# Side-chain swaps in an antibody Fv modelled against a heavy-metal-associated domain-containing protein

The target was a heavy-metal-associated domain-containing protein from *Bizionia myxarmorum*.

Target sequence: MRLTNSLNFNHYIMIDTYTISGMTCSGCKKSVEEALLKLEAIDAVNINLETAEAKITMNKKVEMAILQDALSGSYTISKKEKSHIFKRFKI

Starting heavy chain (HC) and light chain (LC), each numbered sequentially: VH: EVQLQQSGAELVKPGSSVKISCKTSGDLSGGSIINWVKQSHGKSLEWIGNIFTISDATRYNQKFKGKATLTVDKSSSTAYIQLNSLTSEDSAVYYCARLQLVPVGSPDSGVEYWGQGTTLTVSS VL: DIVMTQSPASLSASVGDTVTITCRASEFISDYLTWYQQKQGGSPQLLVYAASNLADAVPSRFSGSGSGTQFSLKINRLQPEDFGTYYCQHDYGKEGAFGGGTKLEIK

Backbone model:
């Protein structure tokens, strides 16, 4: 399956689910959302504080190290589920 | 049949806000991109932005940031555009267009539908 | 911002003619170019996606070509129902912009 660098979010869209440890309040949620949204590859971040889950909508693949670096030292991120990938048209 | 039905024409005063609806006949849980487009009388189309219905991810034309807000209500299968601080320059026909997505493993292609347009007139 | 320049702005042609409409992007947009048709009083309708792929039910007399910054829409054996305005649109990156349109009038 060729979904890596050939994946084009003008033709495709991807949702990944992560666990982010260390978020204890709504202020922490907002800080994490803002930090991740600075990345050009990220279109949306949807966080559920009760489950510590983050659903991240991406326009290209982002490596875990890059996500972790964006969050600075207070938070730990790990991948929870396989990517969900959609296409607009068959090509 | 999958049809997009937009709310009716609006006549409003400058400085007010308006919310235009785009109701789909189908369930949005399978994933769609809803685009919004402005067409001033006798002029070209302008892309306002879009929203991905699963994650509410949005992209906006920079010209419309602060002017337009895109949302989706999945329970009613309805997309919305809210336009704020209206001026006569906001007078136009507003279209929604739905691209129904498919999973990457599917042999099918997505399908695109357009609403009928909603005329907005901002007049003092 | 990526600007789409569409030419000509208007075009008159006879039934049976072959016409070509062009669209130029100010920056590289790969094949992320879509063509739309808008008939008088109607909504835009998808004709071509990803520069060269015909949308479902579009007649084979339509064809799109190009990549990078230069794109064309060709209509062979022009029919009366082809009258209207044609728009290109890019959706490269996080942006989207339409061209200025080409009004196709049947002589």
């Amino acid at each position: 399956m060729r979904l890596t660098n050939s994946l084009n979010f003008n033709h495709y869209i991807m949702i990944d689910t992560y666990t982010i440890s260390g978020m204890t309040c709504s202020g922490c949620k907002k800080s994490v959302e803002e930090a991740l949204l600075k990345l050009e590859a990220i279109d949306a971040v949807n966080i559920n504080l009760e489950t510590a889950e983050a659903k991240i909508t991406m326009n290209k693949k982002v490596e875990m190290a890059i996500l972790q670096d964006a969050l600075s030292g207070s938070y730990t991120i790990s991948k929870k589920e396989k990517s969900h990938i959609f296409k607009r048209f068959k090509i | 049949e999958v049809q997009l039905q937009q709310s009716g024409a609006e006549l409003v005063k400058p400085g007010s806000s308006v919310k235009i609806s785009c109701k789909t006949s189908g369930d949005l849980s399978g994933g769609s991109i809803i685009n919004w487009v402005k067409q001033s009388h006798g002029k070209s189309l302008e892309w306002i932005g879009n929203i991905f219905t699963i994650s509410d991810a949005t992209r906006y034309n920079q010209k419309f940031k602060g002017k337009a807000t895109l949302t989706v209500d999945k329970s009613s299968s309805t997309a919305y555009i809210q336009l704020n601080s209206l001026t006569s320059e906001d007078s136009a026909v507003y279209y929604c267009a739905r691209l129904q997505l498919v999973p990457v493993g599917s042999p099918d292609s997505g399908v695109e539908y357009w609403g009928q347009g909603t005329t907005l007139t901002v007049s003092s | 911002d990526i600007v789409m320049t569409q030419s000509p702005a208007s075009l008159s042609a006879s039934v049976g003619d072959t016409v070509t409409i062009t669209c130029r992007a100010s920056e590289f947009i790969s094949d992320y170019l879509t063509w739309y048709q808008q008939k008088q009083g109607g909504s835009p309708q998808l004709l071509v996606y990803a520069a060269s792929n015909l949308a479902d039910a579009v007649p084979s007399r339509f064809s799109g070509s190009g990549s990078g910054t230069q794109f064309s829409l060709k209509i062979n054996r022009l029919q009366p129902e082809d009258f209207g305005t044609y728009y290109c649109q890019h959706d490269y990156g996080k942006e989207g912009a339409f061209g200025g349109g080409t009004k196709l009038e049947i002589k």

All structures, and the effect of every swap, were computed predictions rather than measurements.

## LC Y to M at position 49

The first candidate, LC Y to M at position 49, reduced predicted binding relative to the starting baseline. This framework tyrosine had rested against target F89 and I91, whereas the variant could not be placed reliably. A flexible methionine probably replaced the broad ring poorly.

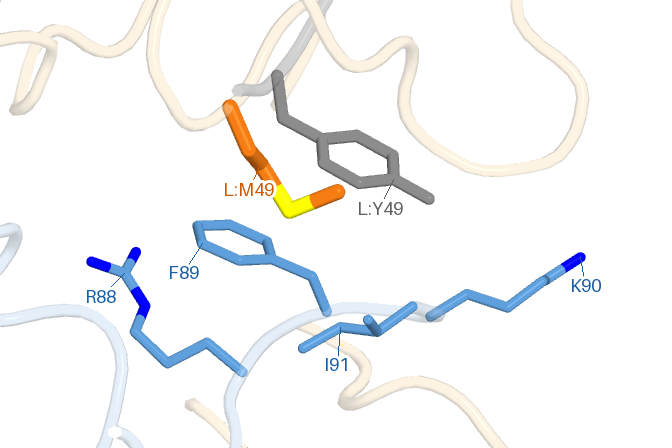
LC Y to M at position 49 near target F89 and I91, with the old side chain gray, the new one orange and target residues blue. Throughout, dashed lines are the polar contacts of just the one model drawn; the description keeps to bonds found in a majority of the models.

## HC L to H at position 101

With HC L to H at position 101, the modelled interface deteriorated sharply. The CDR-H3 leucine had lain against target F86 and R88, and no dependable arrangement emerged with histidine. A polar ring may have suited this site less than an aliphatic chain.

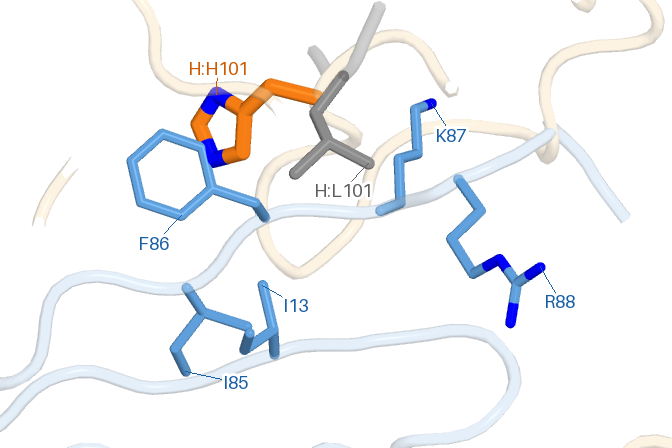
HC L to H at position 101, laid onto the earlier pose, near target F86 and R88.

## HC R to W at position 59

Predicted binding fell steeply with HC R to W at position 59. The CDR-H2 arginine had formed a salt bridge with target D43, which bulky, neutral tryptophan could not reproduce. The variant's placement was uncertain.

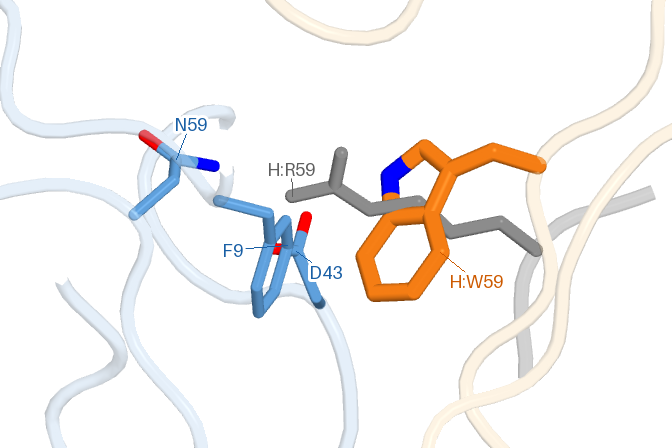
HC R to W at position 59 near target D43.

## HC V to W at position 102, HC S to Y at position 106 and LC D to R at position 91

Combining HC V to W at position 102, HC S to Y at position 106 and LC D to R at position 91 greatly reduced predicted binding. Both HC residues had hydrogen-bonded to target K87, while LC D91 had engaged target N10 and paired with R88. Added bulk or charge repulsion might explain the unresolved complex, but no swap was isolated.

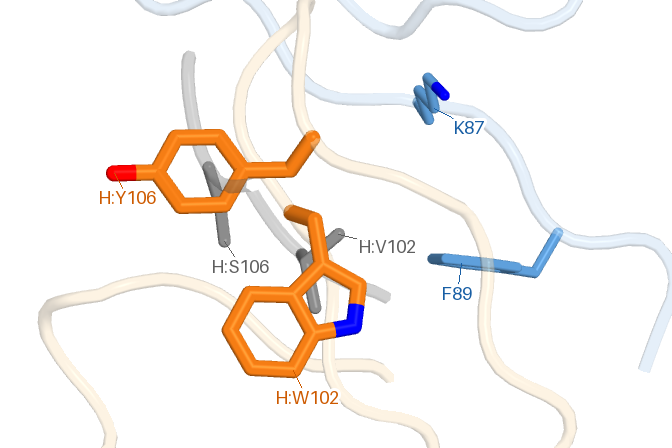
HC V to W at position 102 and S to Y at position 106 near target K87 and F89.

## LC Y to F at position 92

LC Y to F at position 92 left predicted binding essentially unchanged. Either ring in CDR-L3 only grazed target N10, so the hydroxyl appeared dispensable.

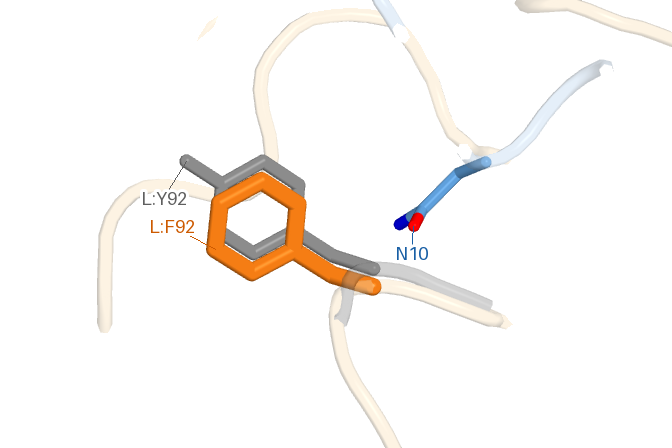
LC Y to F at position 92 near target N10.

## HC G to I at position 30

The modelled interface held steady with HC G to I at position 30. Despite its hydrophobic side chain, isoleucine remained as marginal to target F86 as the CDR-H1 glycine had been.

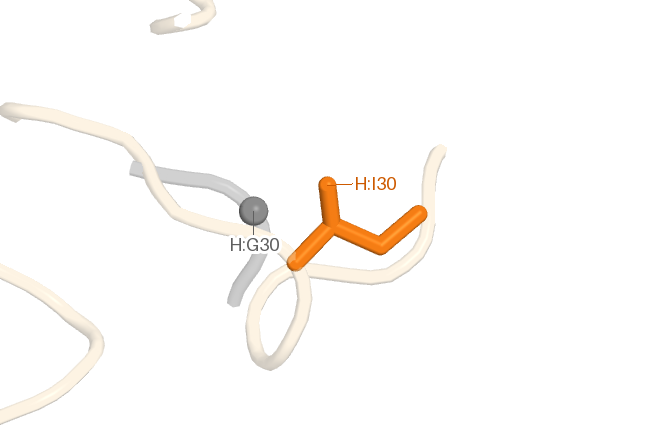
HC G to I at position 30, with no target residue close enough to draw.

## HC S to V at position 55

HC S to V at position 55 reduced predicted binding. The CDR-H2 serine had hydrogen-bonded to target T57, but valine merely brushed target N46, K55 and T57. The binder shifted, gaining contacts with target L7 and N8 while losing others with T57, D43 and N10. The missing hydroxyl plausibly contributed.

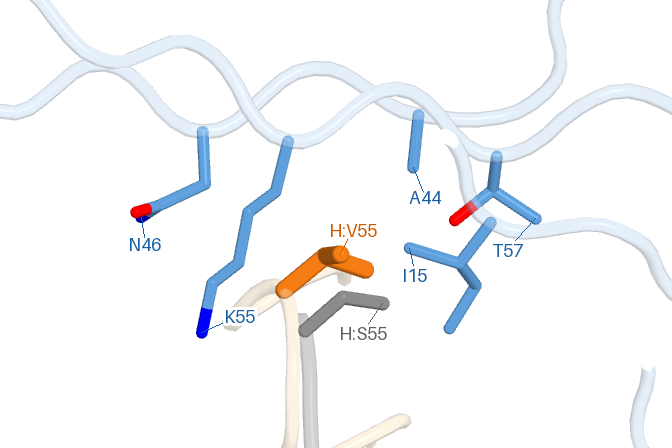
HC S to V at position 55 near target N46, K55 and T57.

## LC Y to S at position 92

Predicted binding was about the same after LC Y to S at position 92. Serine, like tyrosine, only skimmed target N10, although LC Y32 lost its packing against target N8. The ring itself therefore seemed unnecessary.

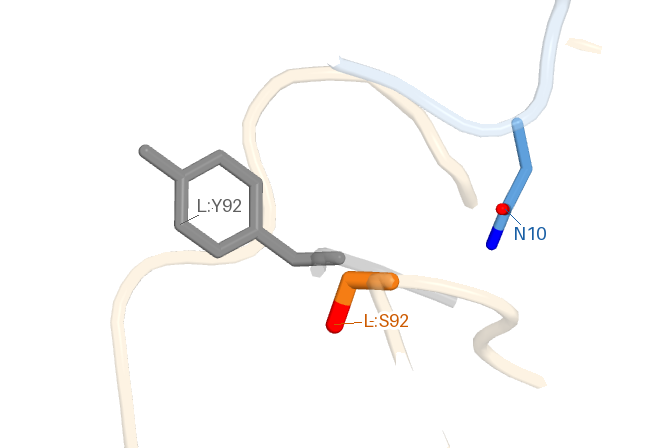
LC Y to S at position 92 near target N10.

## HC G to E at position 110

The modelled interface improved with HC G to E at position 110, and this candidate became the baseline. The CDR-H3 glycine had made a backbone hydrogen bond with target R88, whereas glutamate leaned on target F89.

The binder also moved. HC I33 met target I91, and HC N35 and N50 hydrogen-bonded to that residue's backbone. Meanwhile HC F52 left target I15, HC A57 left D43, and HC S55 lost its bond to T57. The gain probably reflected this new hold on the target's C-terminus more than the added charge.

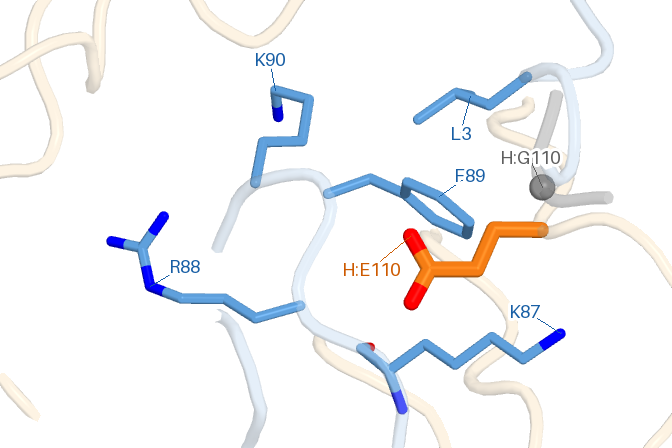
HC G to E at position 110 near target R88, F89 and K90.

## HC F to L at position 52, HC E to F at position 112 and LC N to W at position 53

Together, HC F to L at position 52, HC E to F at position 112 and LC N to W at position 53 made the modelled interface deteriorate severely. In the baseline, HC F52 had contacted target T57, HC E112 had paired with K90, and LC N53 had grazed S6 and L7. No reliable complex remained. Losing the salt bridge was only one possible cause.

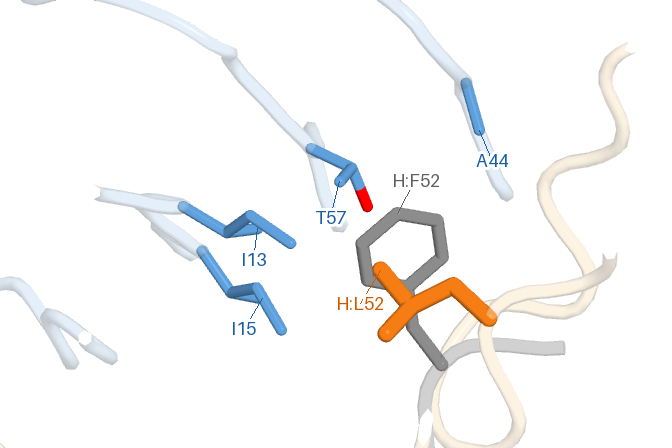
HC F to L at position 52 near target I13, I15 and T57.

## HC I to K at position 54

Predicted binding was much reduced by HC I to K at position 54. The CDR-H2 isoleucine had nestled against target I15 and F86, and the lysine variant found no convincing placement. This hydrophobic patch presumably disfavored a charge.

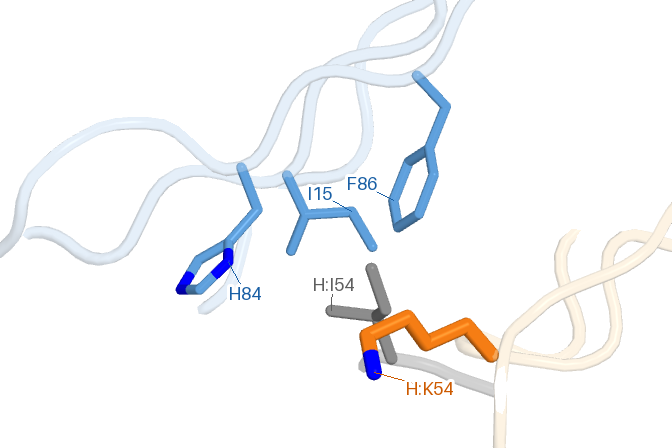
HC I to K at position 54 near target I15 and F86.

## HC N to L at position 50, F to Y at position 52 and S to D at position 55

A candidate carrying HC N to L at position 50, F to Y at position 52 and S to D at position 55 showed a large drop in predicted binding. These CDR-H2 residues had engaged the target's I91 backbone, T57 and K55, respectively, and their replacements gave no trustworthy arrangement. Leucine could not supply asparagine's side-chain hydrogen bond, but the individual effects were inseparable.

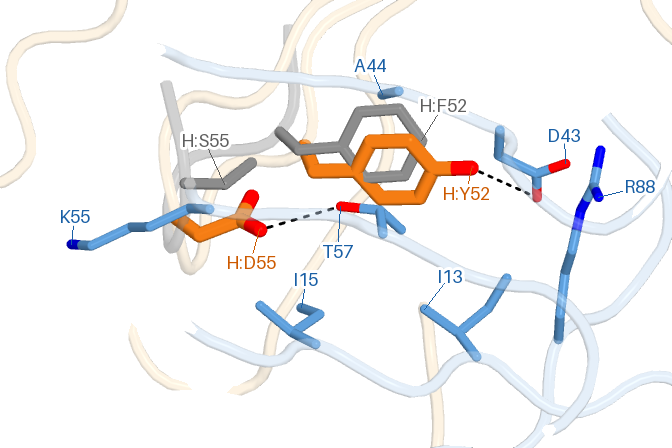
HC F to Y at position 52 and S to D at position 55 near target K55 and T57.

## HC R to Y at position 59, HC E to D at position 110 and LC D to F at position 56

The modelled interface deteriorated greatly with HC R to Y at position 59, HC E to D at position 110 and LC D to F at position 56. HC R59 had by then lain against target A44 and I91, and HC E110 against F89, while LC D56 had no persistent partner. The variant's position was unresolved. An aromatic at HC 59 had been unfavorable before, but the accompanying swaps prevented attribution.

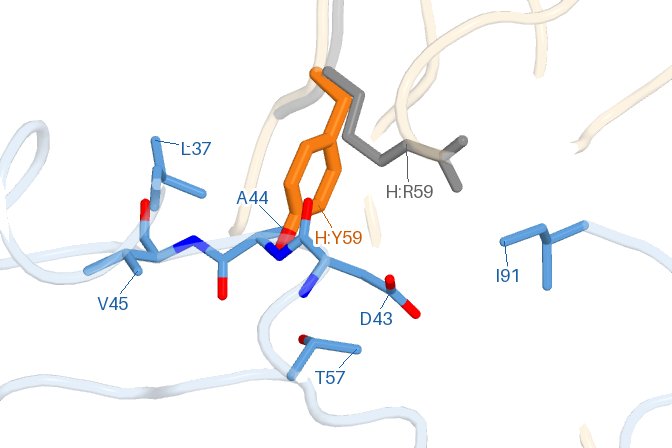
HC R to Y at position 59, laid onto the earlier pose, near target D43, A44 and I91.

## HC E to D at position 112

HC E to D at position 112 made no appreciable difference to predicted binding. The shorter CDR-H3 acid scarcely reached target K90, losing the salt bridge, but another appeared between HC D108 and target K87 and may have compensated.

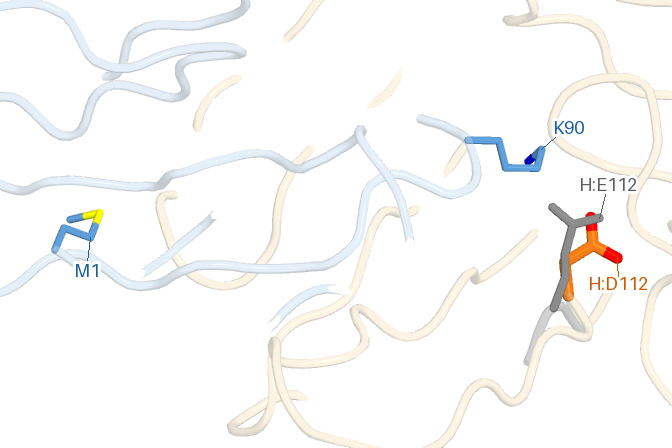
HC E to D at position 112 near target K90.

## HC E to P at position 110

Predicted binding improved with HC E to P at position 110, which was carried into the baseline. Proline kept glutamate's contact with target F89. Elsewhere, HC V104 gained packing against target Y12, and HC V102 lost its packing against K87. The acid was evidently unnecessary, and proline may have steadied the loop while offering a nonpolar surface.

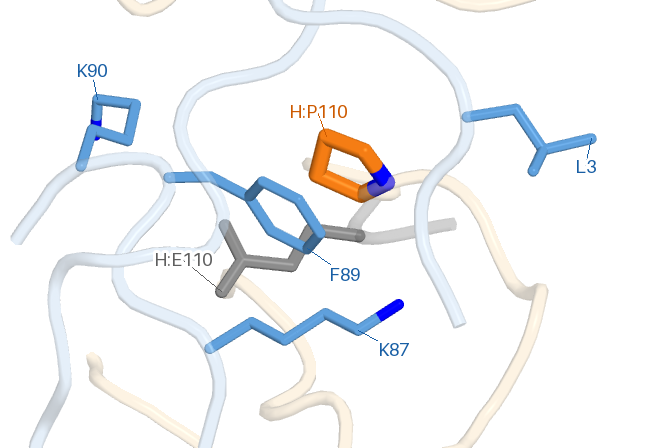
HC E to P at position 110 near target K87, F89 and K90.

## LC A to M at position 50

On its own, LC A to M at position 50 left predicted binding roughly level and was not retained. The CDR-L2 alanine had hardly reached target F89, whereas methionine settled against both H11 and F89. HC F52 also met target I91. Losses may have offset these gains, as HC N35 and LC D91 gave up contacts with target I91, and HC V104 with Y12.

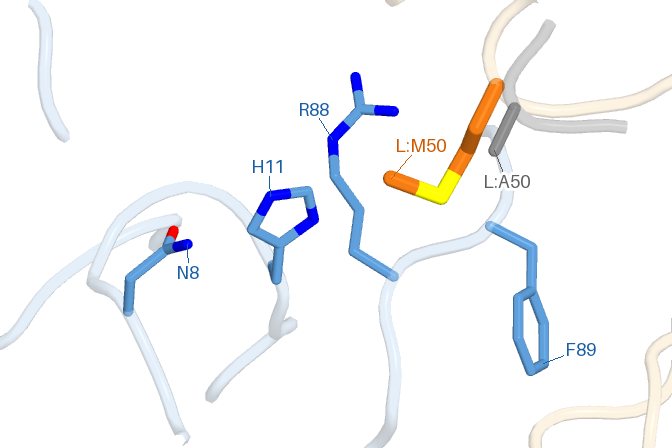
LC A to M at position 50 near target H11 and F89.

## LC D to M at position 31, A to M at position 50 and E to T at position 95

The modelled interface improved when LC D to M at position 31, A to M at position 50 and E to T at position 95 were combined, and all were kept. In CDR-L1, M31 rested against target H11, where aspartate had only brushed N8 and H11. LC M50 again reached target H11 and F89, while neither residue at LC 95 made lasting contact. Since M50 alone had been neutral, the gain seemed to require at least one companion swap, possibly through fuller coverage of target H11.

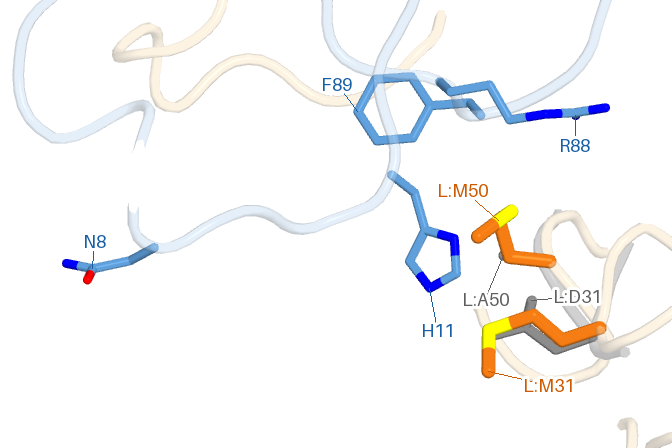
LC A to M at position 50 and D to M at position 31 near target H11 and F89.

## The resulting design and the target's preferences

This last candidate was the best overall, with a confidently modelled interface and predicted binding far above the start. It carried HC P110 and LC M31, M50 and T95.

Final sequences: VH: EVQLQQSGAELVKPGSSVKISCKTSGDLSGGSIINWVKQSHGKSLEWIGNIFTISDATRYNQKFKGKATLTVDKSSSTAYIQLNSLTSEDSAVYYCARLQLVPVGSPDSPVEYWGQGTTLTVSS VL: DIVMTQSPASLSASVGDTVTITCRASEFISMYLTWYQQKQGGSPQLLVYMASNLADAVPSRFSGSGSGTQFSLKINRLQPEDFGTYYCQHDYGKTGAFGGGTKLEIK

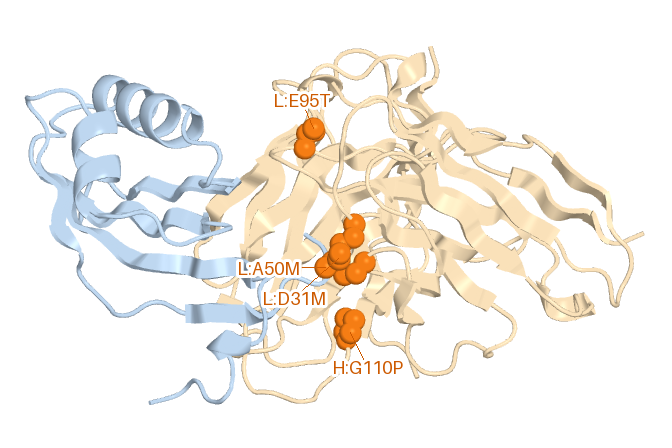
The whole final complex, with the target pale blue, the binder pale orange and side chains differing from the start as orange spheres.

The predictions favored a close hold on the target's C-terminal stretch, I85 to I91. Hydrophobic HC I54 and L101 covered target F86, while HC P110 and LC Y49 met F89, and the LC methionines covered nearby H11. Polar partners completed the interface. HC V102, V104 and S106 hydrogen-bonded along target I85 and K87, LC D91 and HC E112 paired with target R88 and K90, and HC N50 bound the target's I91 backbone.

The predictions argued against charge at HC 54, histidine at HC 101, tryptophan at HC 59 and methionine at LC 49, and against valine at HC 55 in the starting arrangement. Peripheral HC 30 and LC 92 tolerated the swaps tried but offered no gain, and every candidate that changed several established contacts at once fared far worse.